# Reshaping a nanobody against a bacterial EVE domain-containing protein

The target, an EVE domain-containing protein: MNYWLLKTEPEDYSFADLKQAGMDVWDGVRNRQAQKNIRAMSPGDQAFIYHTGNEKAIVGVAEIVSIPFSDPTDDQFHAVNVRAQHALPRPVTLKEIKEAPQFEKWALVRQPRLSVMPVSAKHWQQVIELSKE

The starting nanobody: QVQLVESGGGSVQAGGSLRLSCAASGSTFSTNNLGWYRQAPGKQRELVAAIYYNGITLYADFVKGRFTISRDNAKNTVYLQMNSLKPEDTAVYYCKAWEFTGDGYPRRGPYWGQGTQVTVSS

Backbone model:
């Protein structure tokens, strides 16, 4: 089981919108590094949903529910299906993450333009624990 | 703004067929992606089928060739032909429209219809 983080602009497609859809396609990813990460996903993997813009926070959890498949909008790229699971007890902000030294090498801190990235099992657990405080 | 109205729901015996329609009004129908979703009582909503602006289709695994999504841009309408219906297909079916916004983000929207009930009796 691997862990991921998916960024989305909440005014365009929020975690609440994903919850309303239940299971939906995560398409439209074009960045080459993000695409490499998409192609490494497997059914049963879990993902944080991160709201960009003014919120800048991890807000929820989804499950990857398909193998990667050709993106319907451009077959040079890949997509996956995701299923909403639950909101975090509270959002975990980018500010909190940047202030915590254990996350200093994580792509969320180091690569602000990357929209799909891995999360280590240790970082996953640490974010979950922060969401409970 | 896009407004979506579903029709064609109803009751049918197992093994039967229904055709759902979703009429769209507002601008840019031909540039939207459209999809059908369903929600059974007490269950999470789920994607059934999508048809993209370029005509490419996507189906959930549970469809297994029984349903066909299509669009008629001249009538601003998307259809879901449902064949070989089973009791587990009983749900409210919703139409959704969305656009891509580019790299790293899913889309603008979504716009949802109000839903149409499909009931499949054994």
């Amino acid at each position: 089981m691997n862990y991921w983080l998916l960024k989305t602009e909440p005014e365009d497609y929020s975690f609440a919108d994903l919850k309303q859809a239940g299971m939906d396609v995560w398409d439209g990813v074009r960045n080459r590094q993000a695409q490499k990460n998409i192609r490494a996903m497997s059914p049963g993997d879990q993902a944080f949903i991160y709201h960009t813009g003014n919120e800048k926070a991890i807000v929820g959890v989804a499950e990857i529910v398909s193998i990667p498949f050709s993106d319907p909008t451009d077959d040079q790229f890949h997509a996956v299906n995701v299923r909403a699971q639950h909101a975090l007890p509270r959002p975990v902000t980018l500010k909190e993450i940047k202030e915590a030294p254990q996350f200093e090498k994580w792509a969320l801190v180091r690569q602000p333009r990357l929209s799909v990235m891995p999360v280590s099992a240790k970082h996953w657990q640490q974010v979950i624990e922060l969401s409970k405080e | 703004q896009v407004q979506l109205v579903e029709s064609g729901g109803g009751s049918v015996q197992a093994g039967g067929s229904l055709r759902l329609s979703c009429a769209a009004s507002g601008s840019t129908f031909s540039t939207n992606n459209l999809g059908w979703y369903r929600q059974a009582p007490g269950k999470q909503r789920e994607l059934v089928a999508a048809i993209y602006y370029n005509g490419i289709t996507l189906y959930a695994d549970f469809v297994k060739g029984r349903f066909t999504i299509s669009r008629d841009n001249a009538k601003n309408t998307v259809y879901l032909q449902m064949n070989s219906l089973k009791p587990e297909d009983t749900a409210v079916y919703y139409c959704k429209a969305w656009e891509f916004t580019g790299d790293g983000y899913p889309r603008r929207g979504p716009y949802w219809g109000q839903g149409t009930q499909v009931t499949v009796s054994s």

The nanobody's framework meets the target around Ala21 and Asp24. Its CDR2 loop lies against target Asp27 and Pro72, while CDR3 reaches target Lys7, Asp12 and Trp26. Numbering is sequential along each chain, not by antibody convention.

All structures and binding changes here are computed rather than measured. Each mutant builds on the running best, initially the starting nanobody.

## Glutamate in place of Leu58, asparagine in place of Gly102

Binder Leu58 rests against target Val25 and Phe69; Gly102 has no steady partner. What's the binding verdict on this pair?

Prediction: Unfavorable, with far weaker binding. No reliable pose emerges. A charge beside hydrophobic side chains may be costly, though the asparagine could contribute.

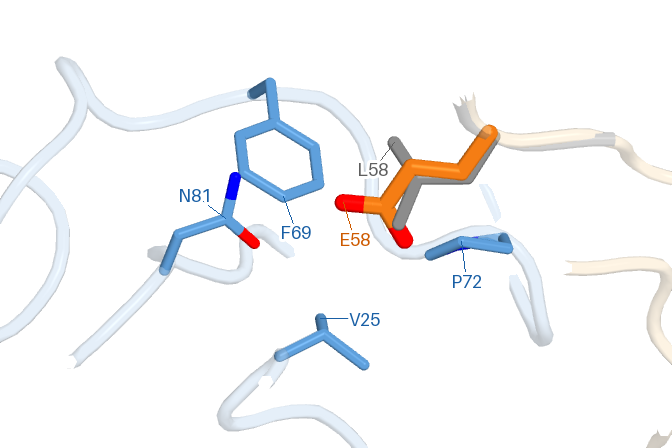
Glutamate (orange) in place of Leu58 (gray), overlaid on the earlier pose beside target Val25 and Phe69 (blue). Throughout, dashed lines are the polar contacts of just the one model drawn; the text goes by what most predictions agree on, which may be fewer bonds.

## Asparagine in place of Tyr52, tryptophan in place of Pro106

Binder Tyr52 hydrogen-bonds to target Asp27 and leans on Pro72 and Thr73; binder Pro106 touches target Trp26. What happens to binding if we change both?

Prediction: It gets much weaker, with no dependable pose. Asparagine may fall short of target Asp27, and tryptophan may crowd CDR3.

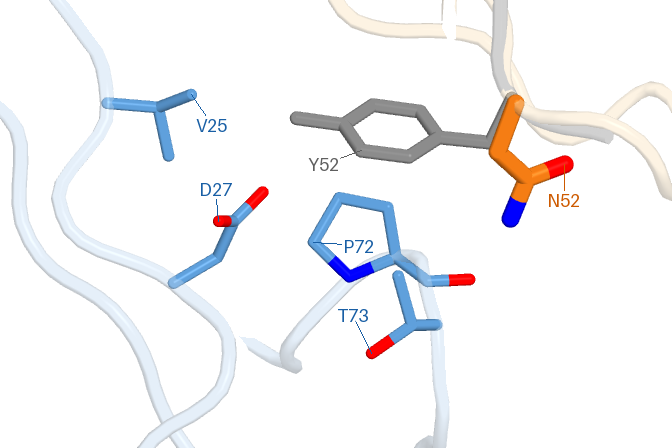
Asparagine in place of Tyr52, overlaid near target Asp27, Pro72 and Thr73.

## Proline in place of Tyr53, tyrosine in place of Pro110

Tyr53 grazes target Thr73, and Pro110 sits against target Asp17. Is this mutant a stronger binder than the running best, or a weaker one?

Prediction: A weaker one. Tyr110 adds a hydrogen bond to target Asp17, but Pro53 makes no lasting contact and may distort CDR2.

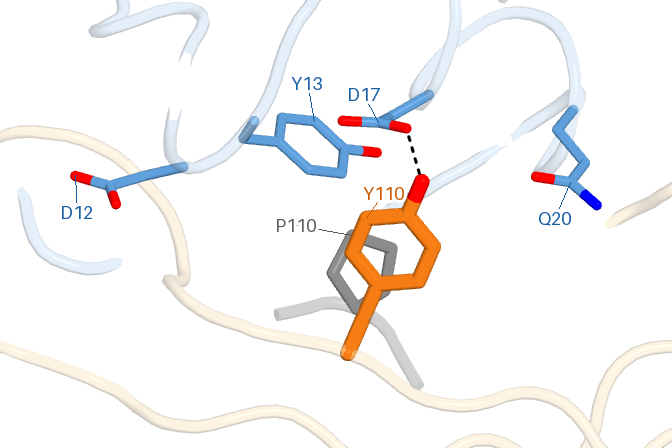
Tyrosine in place of Pro110, near target Tyr13 and Asp17.

## Valine in place of Phe100, glycine in place of Arg108

Phe100 touches target Gly28, and Arg108 forms a salt bridge with target Asp12. Is this pair an upgrade?

Prediction: Yes, an upgrade, and the new running best. Neither new residue holds a steady contact, so the contacts do not explain the gain.

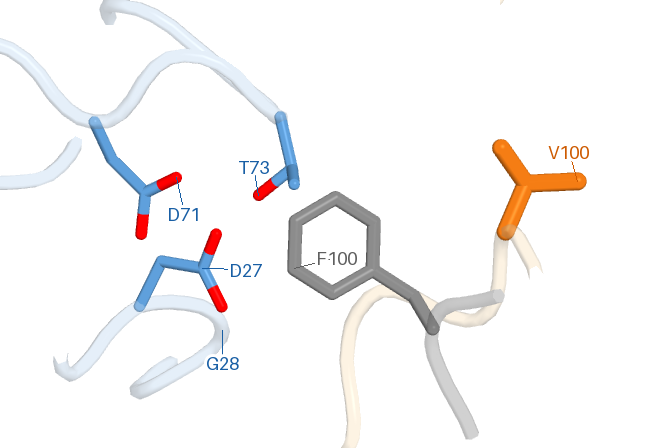
Valine in place of Phe100, near target Gly28 and Thr73.

## Aspartate in place of Tyr52, leucine in place of Ile56

Tyr52 bonds to target Asp27 and, like Ile56, touches target Pro72. If these were the only differences from the running best, would binding remain the same?

Prediction: No, it would decrease sharply. The pose is uncertain, but aspartate plausibly repels target Asp27 while giving up the ring's packing.

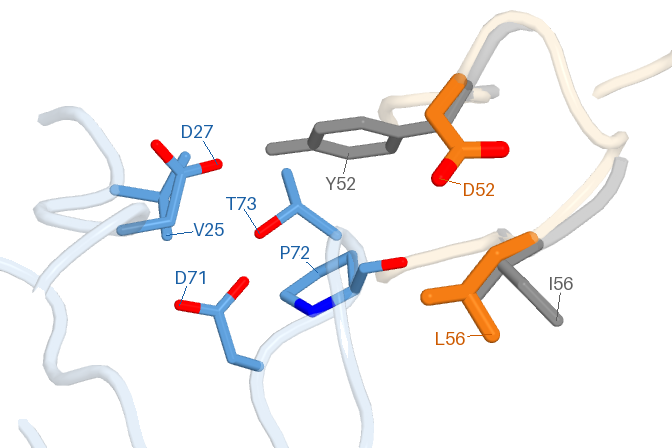
Aspartate in place of Tyr52 and leucine in place of Ile56, overlaid near target Asp27 and Pro72.

## Glutamate in place of Leu58, lysine in place of Tyr105

Leu58 covers target Val25 and Phe69; Tyr105 now only brushes target Asp12. Do these substitutions cost us anything in binding?

Prediction: Yes, much is lost, and no convincing pose remains. Both Glu58 mutants fare badly, casting suspicion on that charge without isolating it.

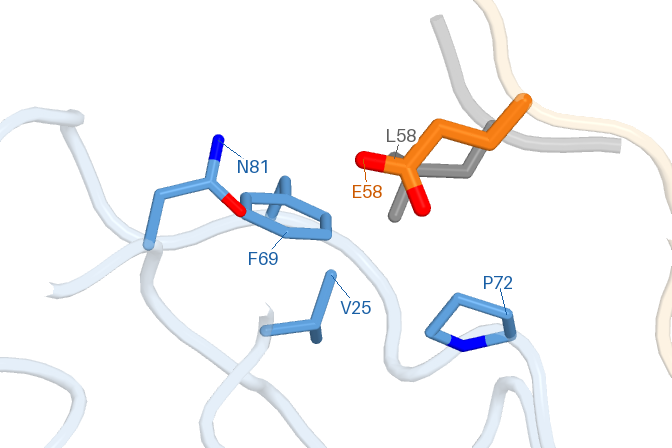
Glutamate in place of Leu58, near target Val25 and Phe69.

## Glutamate in place of Tyr52, arginine in place of Leu58

Tyr52 engages target Asp27, Pro72 and Thr73, while Leu58 meets target Val25 and Phe69. What's the verdict on charging both positions?

Prediction: Unfavorable, with far weaker binding and no settled pose. Glutamate probably repels target Asp27, and a positive charge may suit the hydrophobic patch no better than a negative one.

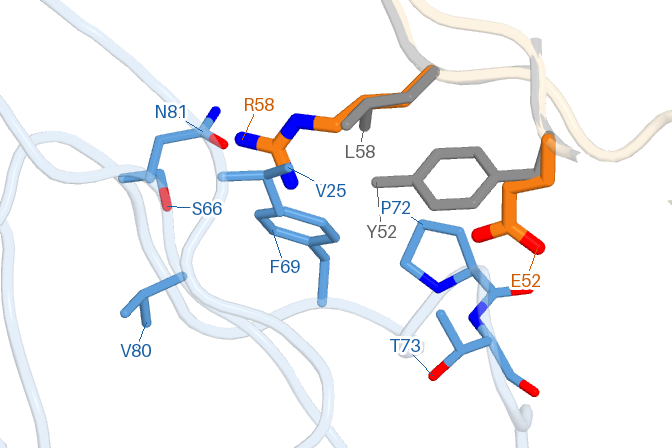
Glutamate in place of Tyr52 and arginine in place of Leu58, overlaid near target Val25, Phe69 and Pro72.

## Asparagine in place of Tyr52, valine in place of Asp103

Tyr52 bonds to target Asp27; Asp103 skims target Gly28 and Arg30. What happens to binding with this pair?

Prediction: It gets far weaker, and the nanobody cannot be placed reliably. Asn52 now fares badly with different partners, suggesting that the missing tyrosine matters.

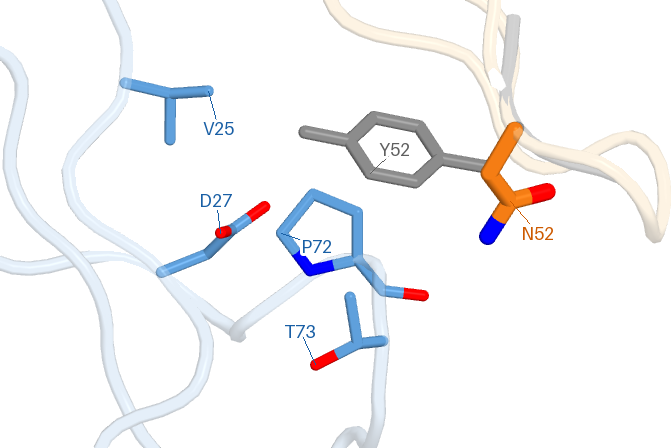
Asparagine in place of Tyr52, overlaid near target Val25, Asp27 and Pro72.

## Asparagine in place of Tyr52, phenylalanine in place of Leu58

Tyr52 reaches target Asp27, and Leu58 lies on target Val25 and Phe69. Which better describes this mutant, stronger or weaker than the running best?

Prediction: Much weaker, again without a trustworthy pose. A ring at binder position 58 apparently cannot compensate for losing Tyr52, and might itself be too bulky.

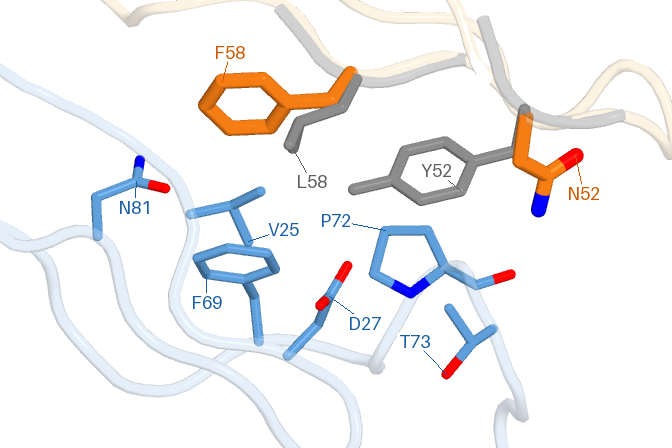
Asparagine in place of Tyr52 and phenylalanine in place of Leu58, overlaid near target Asp27 and Phe69.

## Tyrosine in place of Gly104, lysine in place of Gly109

Neither CDR3 glycine touches the target consistently. Is replacing them an upgrade?

Prediction: Yes, and both substitutions carry forward. Lys109 makes a backbone-to-backbone hydrogen bond with target Asp12, while Tyr104 finds no steady partner. Binder Tyr105 gains packing against target Lys7, Glu9 and Thr52, and the framework loses some contacts with target Met23 and Asp24. Replacing flexible glycines may steady the loop in a useful shape.

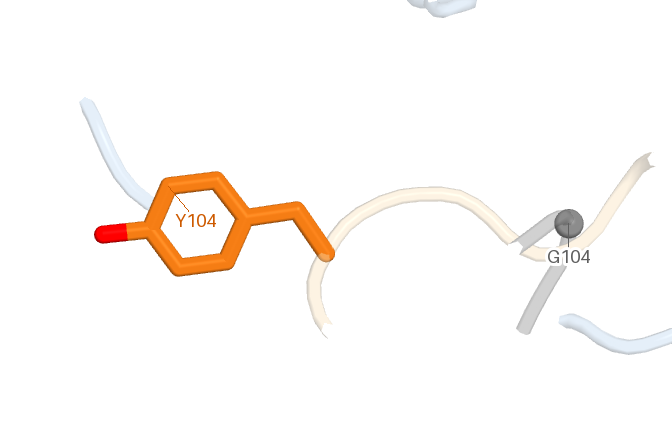
Tyrosine in place of Gly104, with the old binder overlaid on the new pose and no target residue close enough to draw.

## Valine in place of Ile56, lysine in place of Thr101

Ile56 touches target Pro72; Thr101 has no regular partner. With only these differences, would binding remain the same?

Prediction: No, it would increase, making this the running best. Val56 preserves the proline contact, and Lys101 forms a salt bridge with target Asp12. That charge pairing is a likely contributor, though valine may also help.

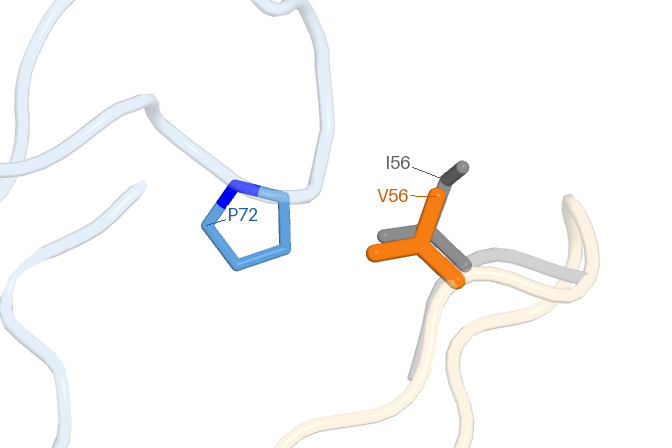
Valine in place of Ile56, beside target Pro72.

## Glycine in place of Tyr104, arginine in place of Gly108

Tyr104 now lies against target Arg113, its backbone bonding to target Ser115. Gly108 grazes target Asp12 and Tyr13. Does restoring the original residues cost us anything?

Prediction: Yes, binding weakens. Gly104 keeps the backbone bond but loses the packing, Arg108 recovers no salt bridge, and binder Pro106 leaves target Gly28 and Val29. The loop may be less well seated.

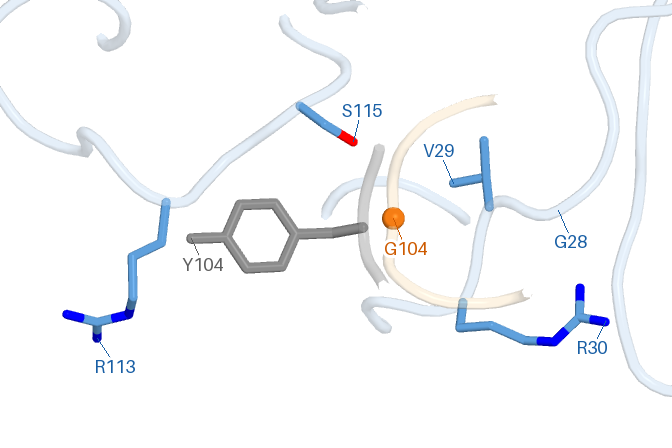
Glycine in place of Tyr104, near target Arg113 and Ser115.

## Serine in place of Val100, glycine in place of Asp103

Val100 now rests on target Thr73, and Asp103 brushes target Gly28. What's the binding verdict here?

Prediction: Favorable, with stronger binding, so both are kept. Ser100 only grazes target Thr73, Gly103 has no steady contact, and Pro106 loses target Val29. The contacts leave the gain unexplained; shedding negative charge near an acidic surface might help.

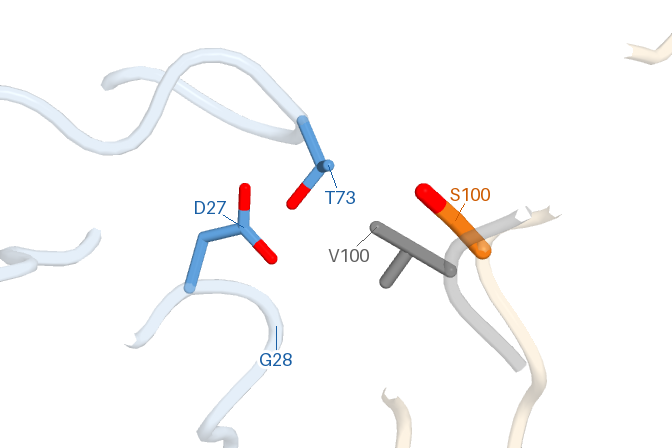
Serine in place of Val100, near target Asp27, Gly28 and Thr73.

## Threonine in place of Tyr105, phenylalanine in place of Arg107

Tyr105 spreads across target Lys7, Thr8, Glu9, Thr52 and Ser115. Arg107 lies on target Tyr13 and Trp26 and grips Asp27 by a salt bridge and a bond to its backbone. What happens to binding if both go?

Prediction: Nothing really; it is roughly unchanged, and the running best stands. Thr105 retains only target Glu9, Phe107 keeps the aromatic contacts, and Tyr104 loses a hydrogen bond to target Arg113. Why these losses cost so little is unclear; perhaps packing matters more than charge at binder position 107.

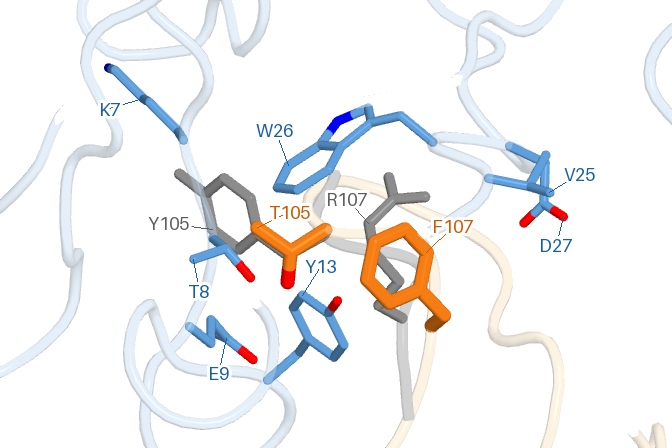
Threonine in place of Tyr105 and phenylalanine in place of Arg107, near target Glu9, Tyr13 and Trp26.

## Phenylalanine in place of Tyr52, isoleucine in place of Val56

Tyr52 hydrogen-bonds to target Asp27, and both old residues touch target Pro72. Is this a stronger binder than the running best, or a weaker one?

Prediction: A far weaker one. Both positions keep the proline contact, but the bond to target Asp27 vanishes and Leu58 loses its contact with target Pro72. The framework regains contacts with target Met23 and Asp24. Since earlier designs tolerate Ile56, the missing hydroxyl is the likelier cause.

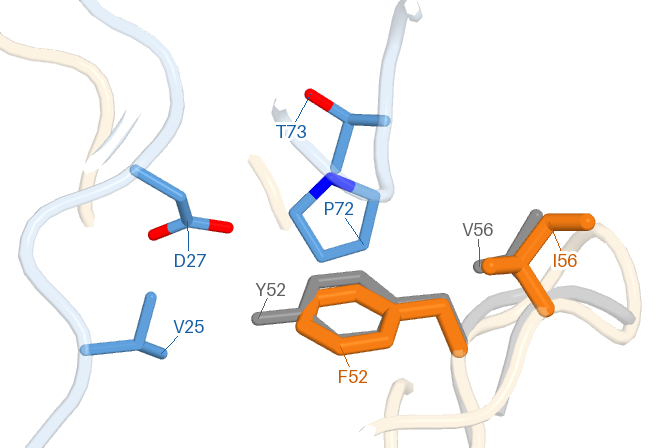
Phenylalanine in place of Tyr52 and isoleucine in place of Val56, near target Asp27 and Pro72.

## Alanine in place of Tyr52, glycine in place of Tyr104

Tyr52 holds target Asp27, Pro72 and Thr73, while Tyr104 touches and hydrogen-bonds to target Arg113. Is removing both rings an upgrade?

Prediction: No, a downgrade. The nanobody adopts a different pose, with Ala52 skimming target Met23, Val25 and Asn81, and Gly104 lacking a steady partner. Losing both sets of contacts probably lets it shift.

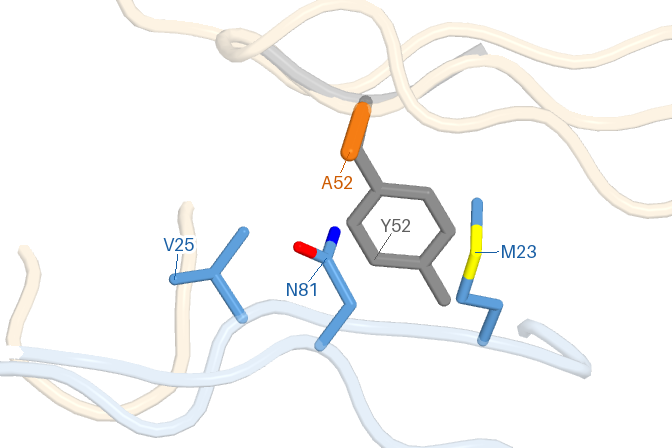
Alanine in place of Tyr52, with the old binder overlaid on the new pose near target Met23, Val25 and Asn81.

## What this target wants

The overall best is the mutant that introduces Ser100 and Gly103, which also carries Val56, Lys101, Tyr104, Gly108 and Lys109. It has a confidently modelled interface and is predicted to bind far better than the start.

Its sequence: QVQLVESGGGSVQAGGSLRLSCAASGSTFSTNNLGWYRQAPGKQRELVAAIYYNGVTLYADFVKGRFTISRDNAKNTVYLQMNSLKPEDTAVYYCKAWESKGGYYPRGKPYWGQGTQVTVSS

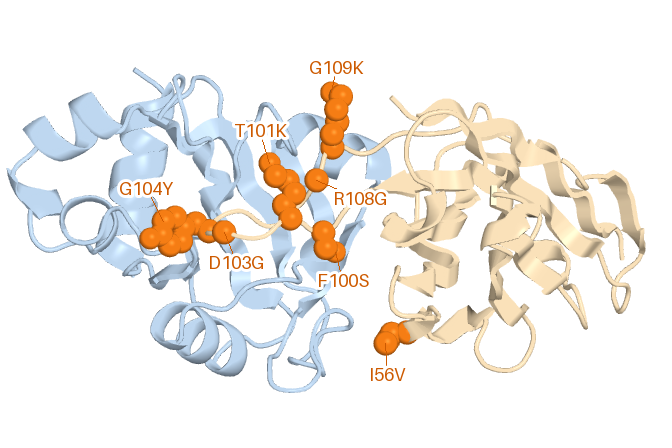
The final complex, with the target pale blue, the binder pale orange and side chains that differ from the start as orange spheres.

In CDR2, the predictions favor tyrosine at position 52, offering a ring to target Pro72 and Thr73 and a hydroxyl to target Asp27. Beside it they favor aliphatic side chains, valine at 56 and leucine at 58.

In CDR3, they favor Lys101 and the backbone of Lys109 meeting target Asp12, Tyr104 against target Arg113, and small residues at binder positions 100, 103 and 108. Positions 105 and 107 appear more forgiving. Binder Tyr37 and Lys96 hold target Asp24, and Trp112 holds target Gln20, though these go untested.

Because the substitutions come in pairs, individual preferences remain inferences. The predictions argue against replacing binder Tyr52, charging position 58 or returning position 104 to glycine, and against assuming that an added contact means a better design.